A methionine, set in a loop beside an aspartate and a glycine, was the most distinctive residue of the site studied on the YopX protein domain-containing protein from Bacillales. The binder was an antibody Fv, with its heavy chain (HC) and light chain (LC) each numbered sequentially. Every verdict on binding, like every structure, came from computation rather than measurement.

Target sequence: MIKNGNYCIFKGEEYEMTEDMDGNLLILTDNPLSIKEGFIDRFNSKVFSKIVTPHEITNCYSIRTKGKLDGKVVNISKETTDQYYIGTSDSIIAQELGLEQTDKYYYDKWIPKDQVEVFEEKIDIKF

Starting binder: VH: EVQLVESGGGLVQPGGSLRLSCAASGFPIFLFDMNWVRQAPGKGLEWVGFIENEFDSKTTEYSTSVKGRFTISRDNSKNTLYLQMNSLRAEDTAVYYCARDAREYILAFWGQGTLVTVSS VL: DIQMTQSPSSLSASVGDRVTITCRASSSIDSVHWYQQKPGKAPKLLIYDTSSLKSGVPSRFSGSGSGTDYTLTISSLQPEDFATYYCQQSDYRPWTFGQGTKLEIK

Predicted structure:
Amino acid sequence: MIKNGNYCIFKGEEYEMTEDMDGNLLILTDNPLSIKEGFIDRFNSKVFSKIVTPHEITNCYSIRTKGKLDGKVVNISKETTDQYYIGTSDSIIAQELGLEQTDKYYYDKWIPKDQVEVFEEKIDIKF
Amino acid sequence: EVQLVESGGGLVQPGGSLRLSCAASGFPIFLFDMNWVRQAPGKGLEWVGFIENEFDSKTTEYSTSVKGRFTISRDNSKNTLYLQMNSLRAEDTAVYYCARDAREYILAFWGQGTLVTVSS
Amino acid sequence: DIQMTQSPSSLSASVGDRVTITCRASSSIDSVHWYQQKPGKAPKLLIYDTSSLKSGVPSRFSGSGSGTDYTLTISSLQPEDFATYYCQQSDYRPWTFGQGTKLEIK
């Protein structure tokens, strides 16, 4: 499973983390039973959220899944059984790796998993 | 609490250079798109440019009025945004604000601004 | 580039008046954001996504519109509402602001 997001521990469990328009921290889950713990479906999306304070959370971190290919570092956003979807905004790297421009500001392509060394970049978030 | 504090403004001659800083606190700067917006005395707001968060692309974009003369960068270890201004002109005289978006390019958080005066 | 044109450029009004400020985009956009700025202060976000009030903003402020035509309405003007108001689009780069509407006491 490809991990790209910000995360924290709340009551011993890992949640994806974001913030609202006021800068309040939100933790997210798709578990509808979370309503009993004060989560709300704010966007009618089946994604439930709860405002938390920094005091209520521990071990906050950002994870991004990266790949190394021909000495270049790229982003990995999704996968199939035998391929990764790799991408970059760097036009020089894109040209060197034969990536296709799929957006005004981005280049990406499906590539066999055996050509890519996968790693996670994890950065601690301190409040 | 989210706070943004600009510094580095002052008086500079035409053709000169100046670097502005925006110290961020209450959030890690690399997670958000960061913007510079300026306001000439008695005038309206003008978007200067931005730098995208670390995880989308890290790209920069500039308004046509400053492109090629201004450079936006950040230092994640110092939690600080920079605006390097070169080849300054009188029309660059303005209060410069840094602003953080709220994930939809909505400028929800602003600093107090720092004044740059370009005059002989 | 999307040009944002506000009307009027300035306005004199009395406490208690209903005030409407319009913002027109040069081509169709999805939404507009509204900012209030008082002298010597940074702009403050009031309304995002056309009609959503930021928390702490009084309910006398409202926003509406679609396509090229957007409005900010203050239903009963208060003394603290005298300021300059800006609309902004963020659907197409570069982000652009209206030229501003200065609201003054009559």

Each candidate was built on, and compared with, the best design so far, termed the baseline.

## Candidate 1

This candidate carried isoleucine in place of HC Arg100, tryptophan in place of LC Tyr48 and aspartate in place of LC Ser55. The original contacts were unknown, because the starting binder could not be placed reliably on the target. According to the model, the edits likely diminished binding. The pose remained uncertain and offered no explanation.

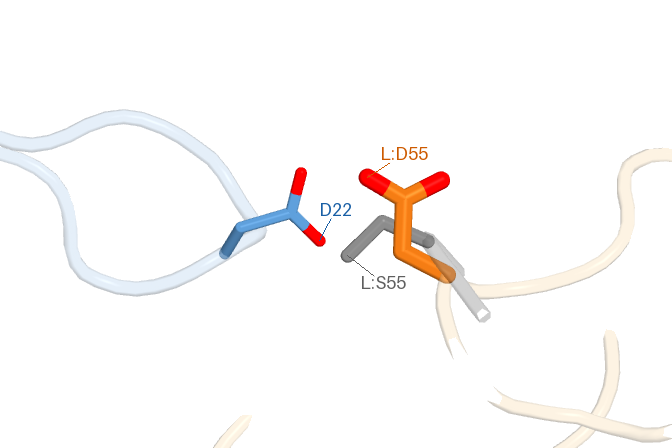
Aspartate in place of LC Ser55 near target Asp22, with the old side chain gray, the new one orange and the target blue. These views use one predicted model apiece and draw its polar contacts as dashes; some don't hold up in repeat predictions, and the text doesn't count them.

## Candidate 2

Isoleucine in place of HC Leu31 and tyrosine in place of HC Phe109 were combined with methionine in place of LC Lys54 and aspartate in place of LC Ser55. For this variant, predicted affinity fell relative to the starting binder. Neither had a dependable pose, so the loss could not be traced to a contact.

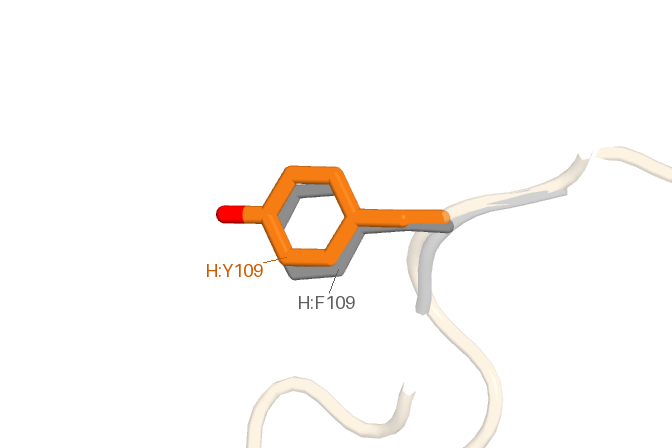
Tyrosine in place of HC Phe109, with the old binder overlaid on the new pose and no target residue close enough to draw.

## Candidate 3

Glutamine in place of HC Glu54 neutralized a CDR-H2 residue whose contacts were undefined. The edit was expected to tighten binding and entered the baseline. A credible pose emerged, with HC Gln54 grazing target Ile123. So light a contact suggested that the benefit lay in removing negative charge near a strand bearing target Glu121 and Asp124.

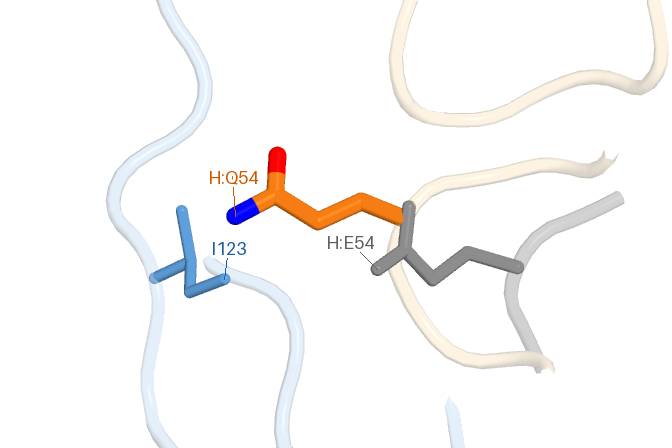
Glutamine in place of HC Glu54, beside target Ile123.

## Candidate 4

Histidine was put in place of HC Phe55, which lay against target Ser62, Arg64 and Ile123 and made a backbone hydrogen bond to target Lys66. The model indicated that this likely diminished binding greatly. The pose became unreliable, perhaps because the smaller, more polar ring could not anchor this version of the interface.

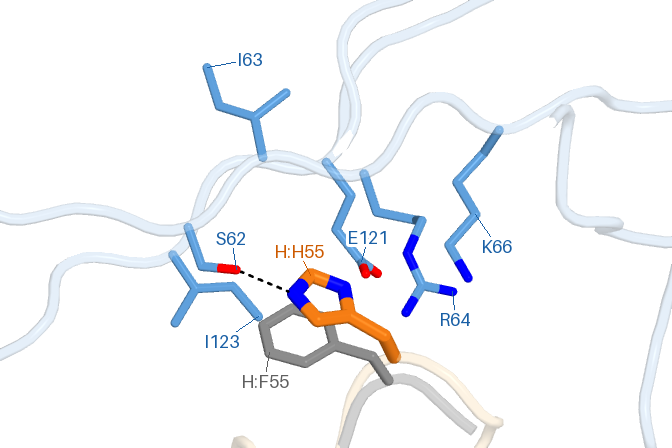
Histidine in place of HC Phe55, among target Ser62, Arg64, Lys66 and Ile123.

## Candidate 5

Glutamine was tried in place of LC Asp30, a CDR-L1 residue that formed a salt bridge with target Lys104. Computed affinity fell below the baseline. No trustworthy pose remained, suggesting that the charge pair helped to position the LC at this stage.

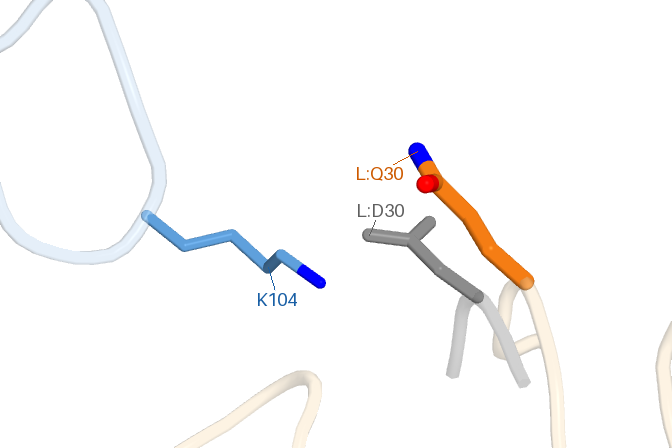
Glutamine in place of LC Asp30, with target Lys104.

## Candidate 6

Valine in place of HC Phe30 shortened a CDR-H1 side chain that rested on target Ile123. The edit was predicted to make binding tighter and was kept. Valine only brushed that isoleucine, but HC Leu31 now met target Ser62, and HC Phe55 reached target Glu121. The reduced bulk may have let these neighbours settle onto the target's strands.

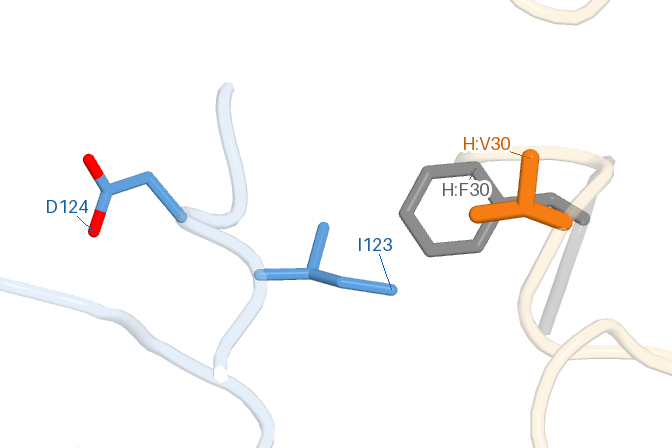
Valine in place of HC Phe30, beside target Ile123 and Asp124.

## Candidate 7

Histidine in place of HC Phe55 was tested on the new baseline, where phenylalanine contacted target Ser62, Arg64, Glu121 and Ile123 and kept its backbone bond to Lys66. By the model's account, the edit likely weakened binding severely. The pose was again lost, so HC Val30 was apparently not enough to accommodate histidine.

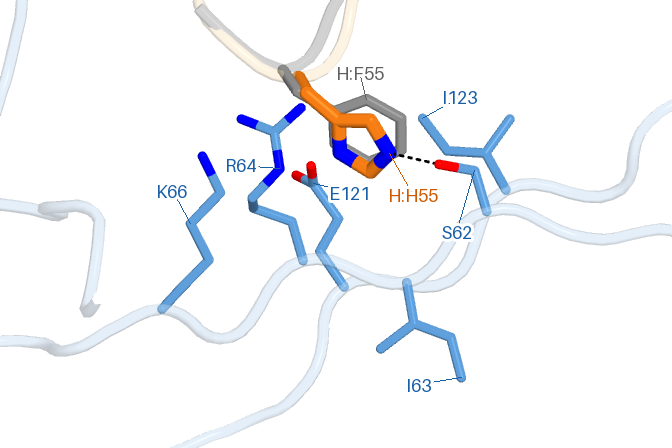
Histidine in place of HC Phe55, among target Ser62, Arg64, Glu121 and Ile123.

## Candidate 8

Histidine in place of HC Phe55 was now accompanied by phenylalanine in place of HC Ile29 and aspartate in place of LC Ser90. Of the old residues, only HC Phe55 touched the target steadily, through the contacts just described. Predicted affinity rose, and all three edits were carried forward.

HC His55 preserved the packing and backbone bond, reached target Ile63, and hydrogen-bonded to target Ser62 and Glu121. HC Phe29 made no lasting contact. LC Asp90 and Asp91 gained backbone hydrogen bonds to target Tyr105, which also met HC Tyr105, while HC Pro28 settled against target Phe127. Contacts from HC Ser57 to target Ser89 and from HC Phe109 to target Gly23 disappeared. Since histidine alone had fared badly, one or both companion edits probably supported a pose in which its polar ring found partners.

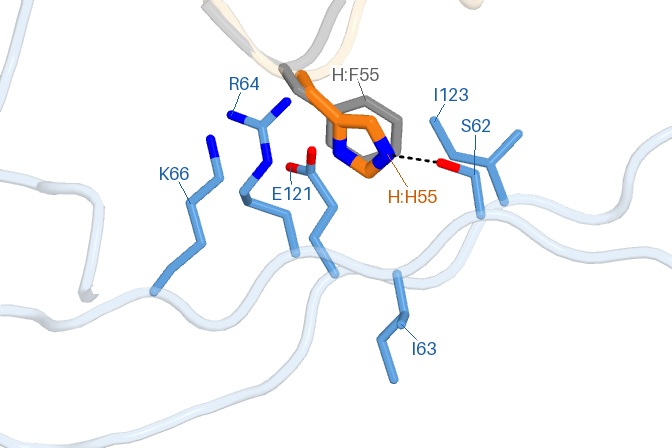
Histidine in place of HC Phe55, with target Ser62, Ile63, Arg64, Lys66, Glu121 and Ile123.

## Candidate 9

Serine in place of HC Phe32 removed a CDR-H1 ring that leaned on target Glu19. Binding was expected to be little different, and the baseline stood. Serine found no steady partner, and HC Pro28 left target Ile125. In possible compensation, HC Val30 packed against target Ile123 and Ile125, and framework HC Asn79 hydrogen-bonded to the backbone of target Lys126.

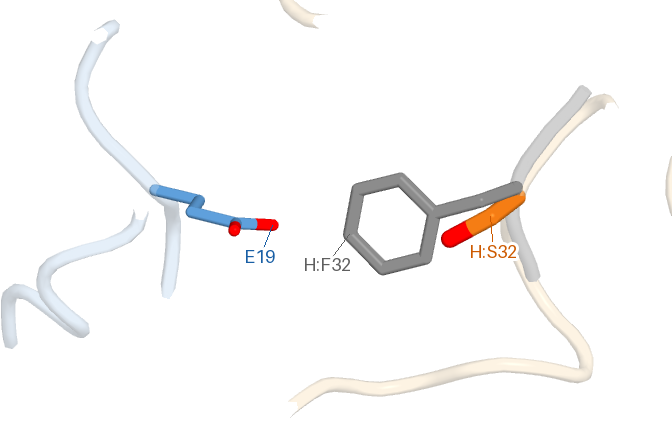
Serine in place of HC Phe32, with target Glu19.

## Candidate 10

The edits were tyrosine in place of HC Leu31, tryptophan in place of HC Asp56 and leucine in place of LC Tyr92. The original leucine contacted target Ser62, Ile123 and Ile125, the aspartate paired with target Arg64, and the tyrosine made a backbone hydrogen bond to target Tyr105. The model pointed to a large loss of binding. No reliable pose survived; crowding by the larger rings and loss of the salt bridge were plausible but inseparable causes.

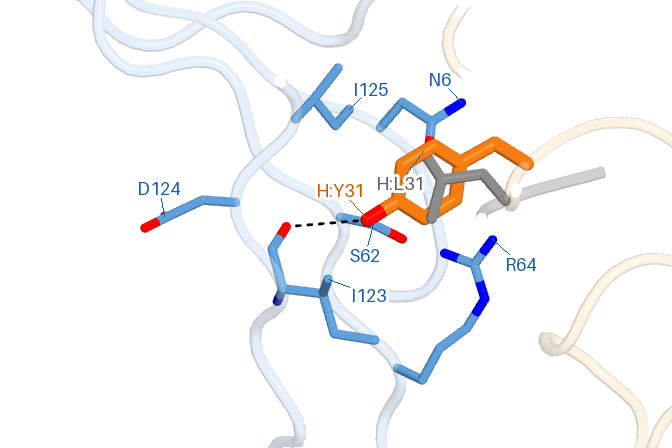
Tyrosine in place of HC Leu31, among target Ser62, Arg64, Ile123 and Ile125.

## Candidate 11

This candidate had serine in place of HC Glu52, methionine in place of HC Asp56 and tryptophan in place of HC Ile106. The old residues respectively hydrogen-bonded to target Ser89, paired with target Arg64 and lay against target Met21. Modelled affinity fell relative to the baseline.

The serine lost contact, the methionine only skimmed target Asn75 and Ser89, and the tryptophan stayed on target Met21. Packing shifted elsewhere, with gains at target Gly23 and Ile123 and losses at Glu19, Met21 and Glu121. The missing salt bridge may have contributed, although no candidate isolated it.

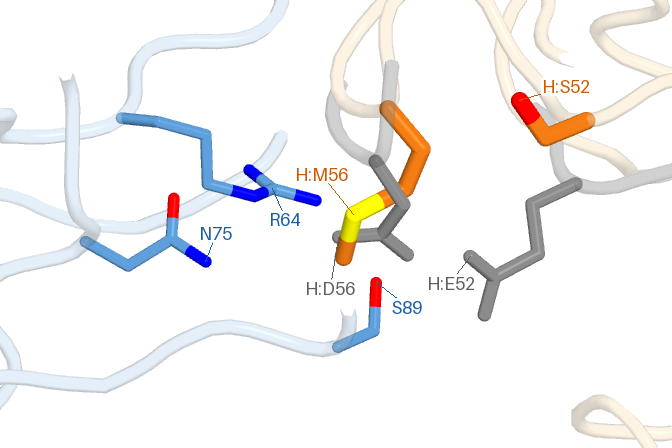
Methionine in place of HC Asp56 and serine in place of HC Glu52, with target Arg64, Asn75 and Ser89.

## Candidate 12

Glutamate was put in place of LC Ser31, which had no stable target contact. The edit was predicted to leave binding much the same and was set aside. The glutamate formed a salt bridge with target Lys104, and HC Phe109 regained target Gly23. The cost of stripping water from the charges may have offset their attraction.

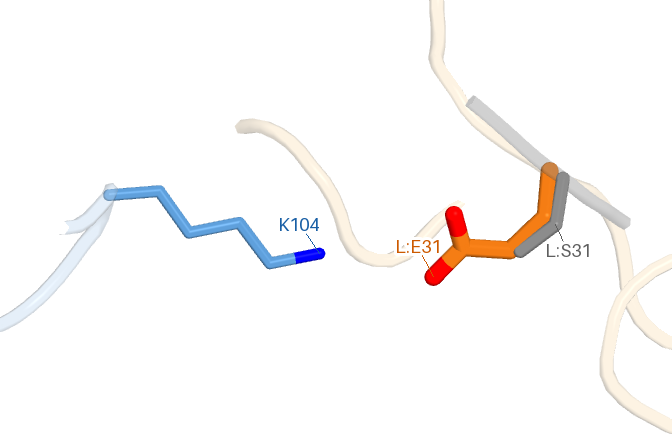
Glutamate in place of LC Ser31, with target Lys104.

## Candidate 13

Serine in place of HC Phe32 and glutamate in place of LC Ser31 returned, alongside asparagine in place of HC Asp33 and alanine in place of HC Glu52. Only HC Phe32 and Glu52 had steady partners, target Glu19 and Ser89 respectively. Computed affinity rose, and this candidate became the baseline.

None of the new HC residues touched the target consistently. LC Glu31 paired with target Lys104, and the shifts at HC Pro28, Val30 and Asn79 seen in candidate 9 recurred. Because the returning edits had each been neutral alone, the gain may have come from their combination or from removing two HC acids facing a partly acidic site.

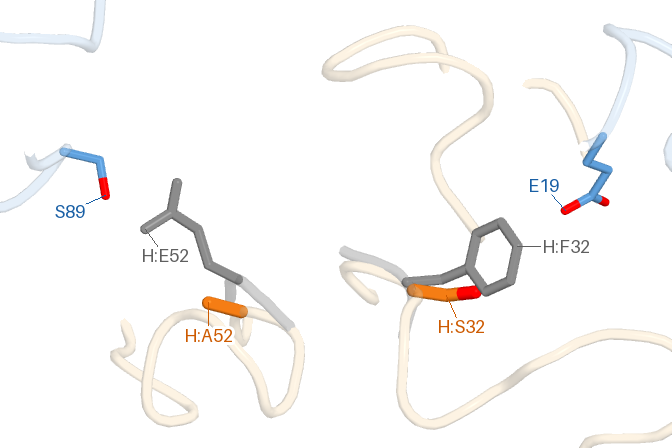
Serine in place of HC Phe32 and alanine in place of HC Glu52, with target Glu19 and Ser89.

## Candidate 14

Glutamine in place of HC Glu104 neutralized a CDR-H3 residue with no persistent target contact. From what the model showed, this likely had no effect on binding, and it was not retained. Glutamine also lacked a partner, so the position was probably too remote for its charge to matter.

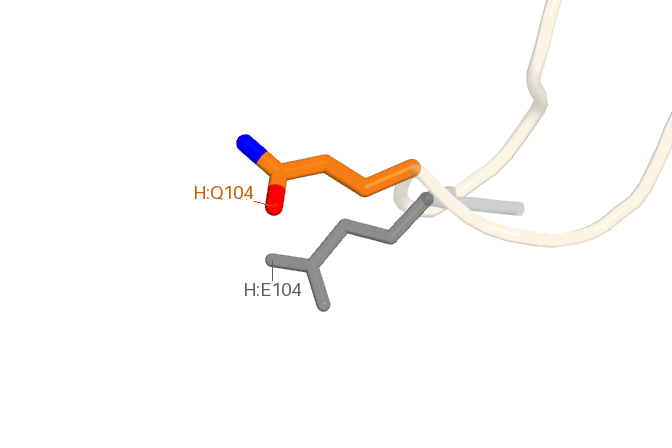
Glutamine in place of HC Glu104, with no target residue near enough to show.

## Candidate 15

Leucine was tried in place of LC Lys54, which formed a salt bridge from CDR-L2 to target Asp22. Predicted affinity stayed level, and lysine was kept. Leucine lay against target Met21 instead, apparently trading a charge pair for a hydrophobic contact of similar worth.

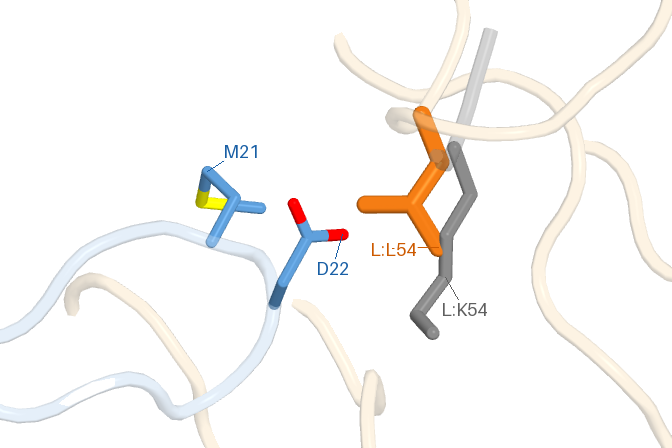
Leucine in place of LC Lys54, beside target Met21 and Asp22.

## Candidate 16

Aspartate in place of LC Glu31 shortened an acid paired with target Lys104. Binding was expected to be essentially unchanged, and glutamate remained. Aspartate made no steady contact, but the baseline also engaged that lysine through LC Asp90 and Asp91, which may have made this bridge dispensable.

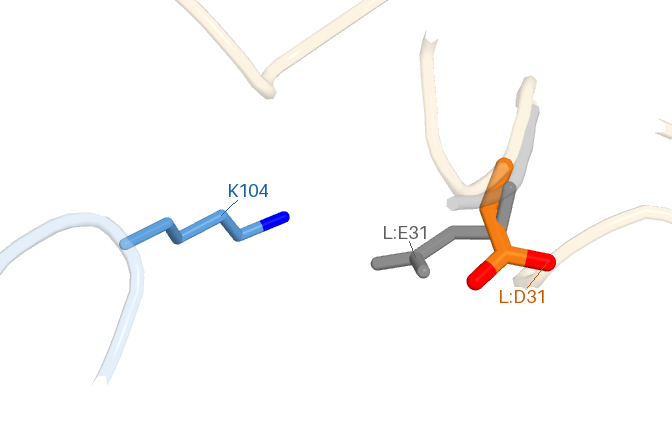
Aspartate in place of LC Glu31, with target Lys104.

## Candidate 17

Leucine in place of HC Phe27 was combined with lysine in place of HC Arg103 and aspartate in place of LC Arg93. The phenylalanine grazed target Glu19, Lys126 and Phe127, while the arginines rested on target Met21 and Tyr105 respectively. According to the model, the edits likely diminished binding, and they were dropped.

Leucine still brushed target Lys126 and Phe127, lysine stayed on target Met21, and aspartate added a hydrogen bond to its packing on target Tyr105. However, LC Glu31 and Asp91 lost their salt bridges to target Lys104, and the backbone bond of LC Asp90 moved from target Tyr105 to Lys104. This disturbance may have outweighed the added bond.

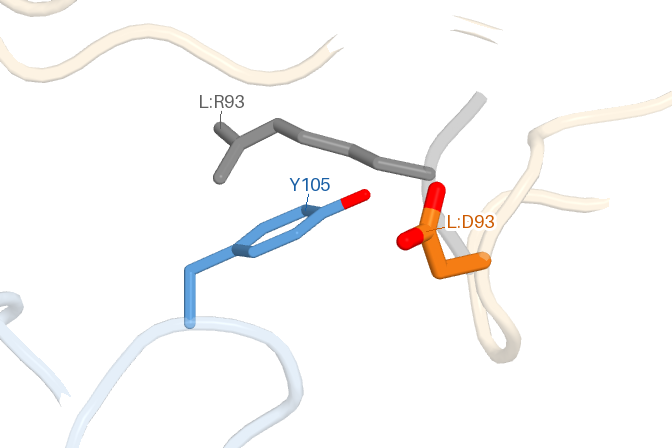
Aspartate in place of LC Arg93, with target Tyr105.

## Preferences of the site

Candidate 13 was the best design overall, with predicted binding far better than that of the starting binder. It had acquired HC Phe29, Val30, Ser32, Asn33, Ala52, Gln54 and His55, together with LC Glu31 and Asp90.

Final binder: VH: EVQLVESGGGLVQPGGSLRLSCAASGFPFVLSNMNWVRQAPGKGLEWVGFIANQHDSKTTEYSTSVKGRFTISRDNSKNTLYLQMNSLRAEDTAVYYCARDAREYILAFWGQGTLVTVSS VL: DIQMTQSPSSLSASVGDRVTITCRASSSIDEVHWYQQKPGKAPKLLIYDTSSLKSGVPSRFSGSGSGTDYTLTISSLQPEDFATYYCQQDDYRPWTFGQGTKLEIK

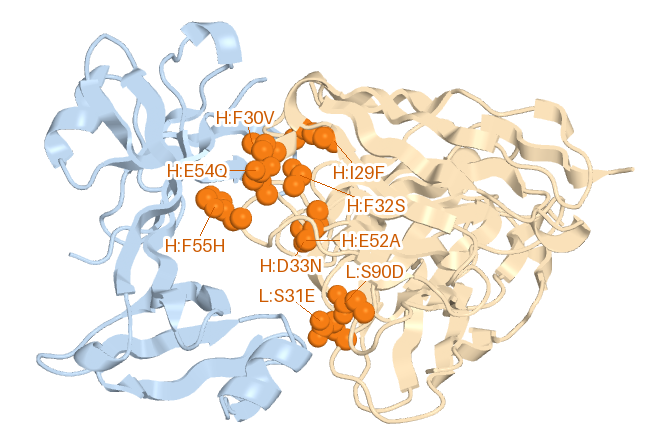
The whole final complex, with the target pale blue, the binder pale orange and side chains that differ from the start as orange spheres.

The predictions favoured a binder that engaged three patches. Around target Ile123 and Ile125, they preferred aliphatic side chains at HC 30 and 31 and neutral glutamine at HC 54. A ring at HC 55 spanned target Ser62, Arg64 and Glu121, with histidine favoured only in the company of HC Phe29 and LC Asp90. Target Met21 was surrounded by nonpolar surfaces of HC Ala102, Arg103 and Ile106 and LC Tyr48, while HC Arg100 and LC Lys54 paired with target Glu19 and Asp22; leucine served about as well at LC 54. At target Lys104 and Tyr105, the favoured design supplied acids at LC 90 and 91 and backbone hydrogen bonds from CDR-L3.

The predictions argued against introducing HC His55 alone and, on the early baseline tested, against neutralizing LC Asp30. They also disfavoured combinations that replaced HC Asp56 with a large hydrophobic residue or disrupted several bonds to target Lys104 and Tyr105 at once.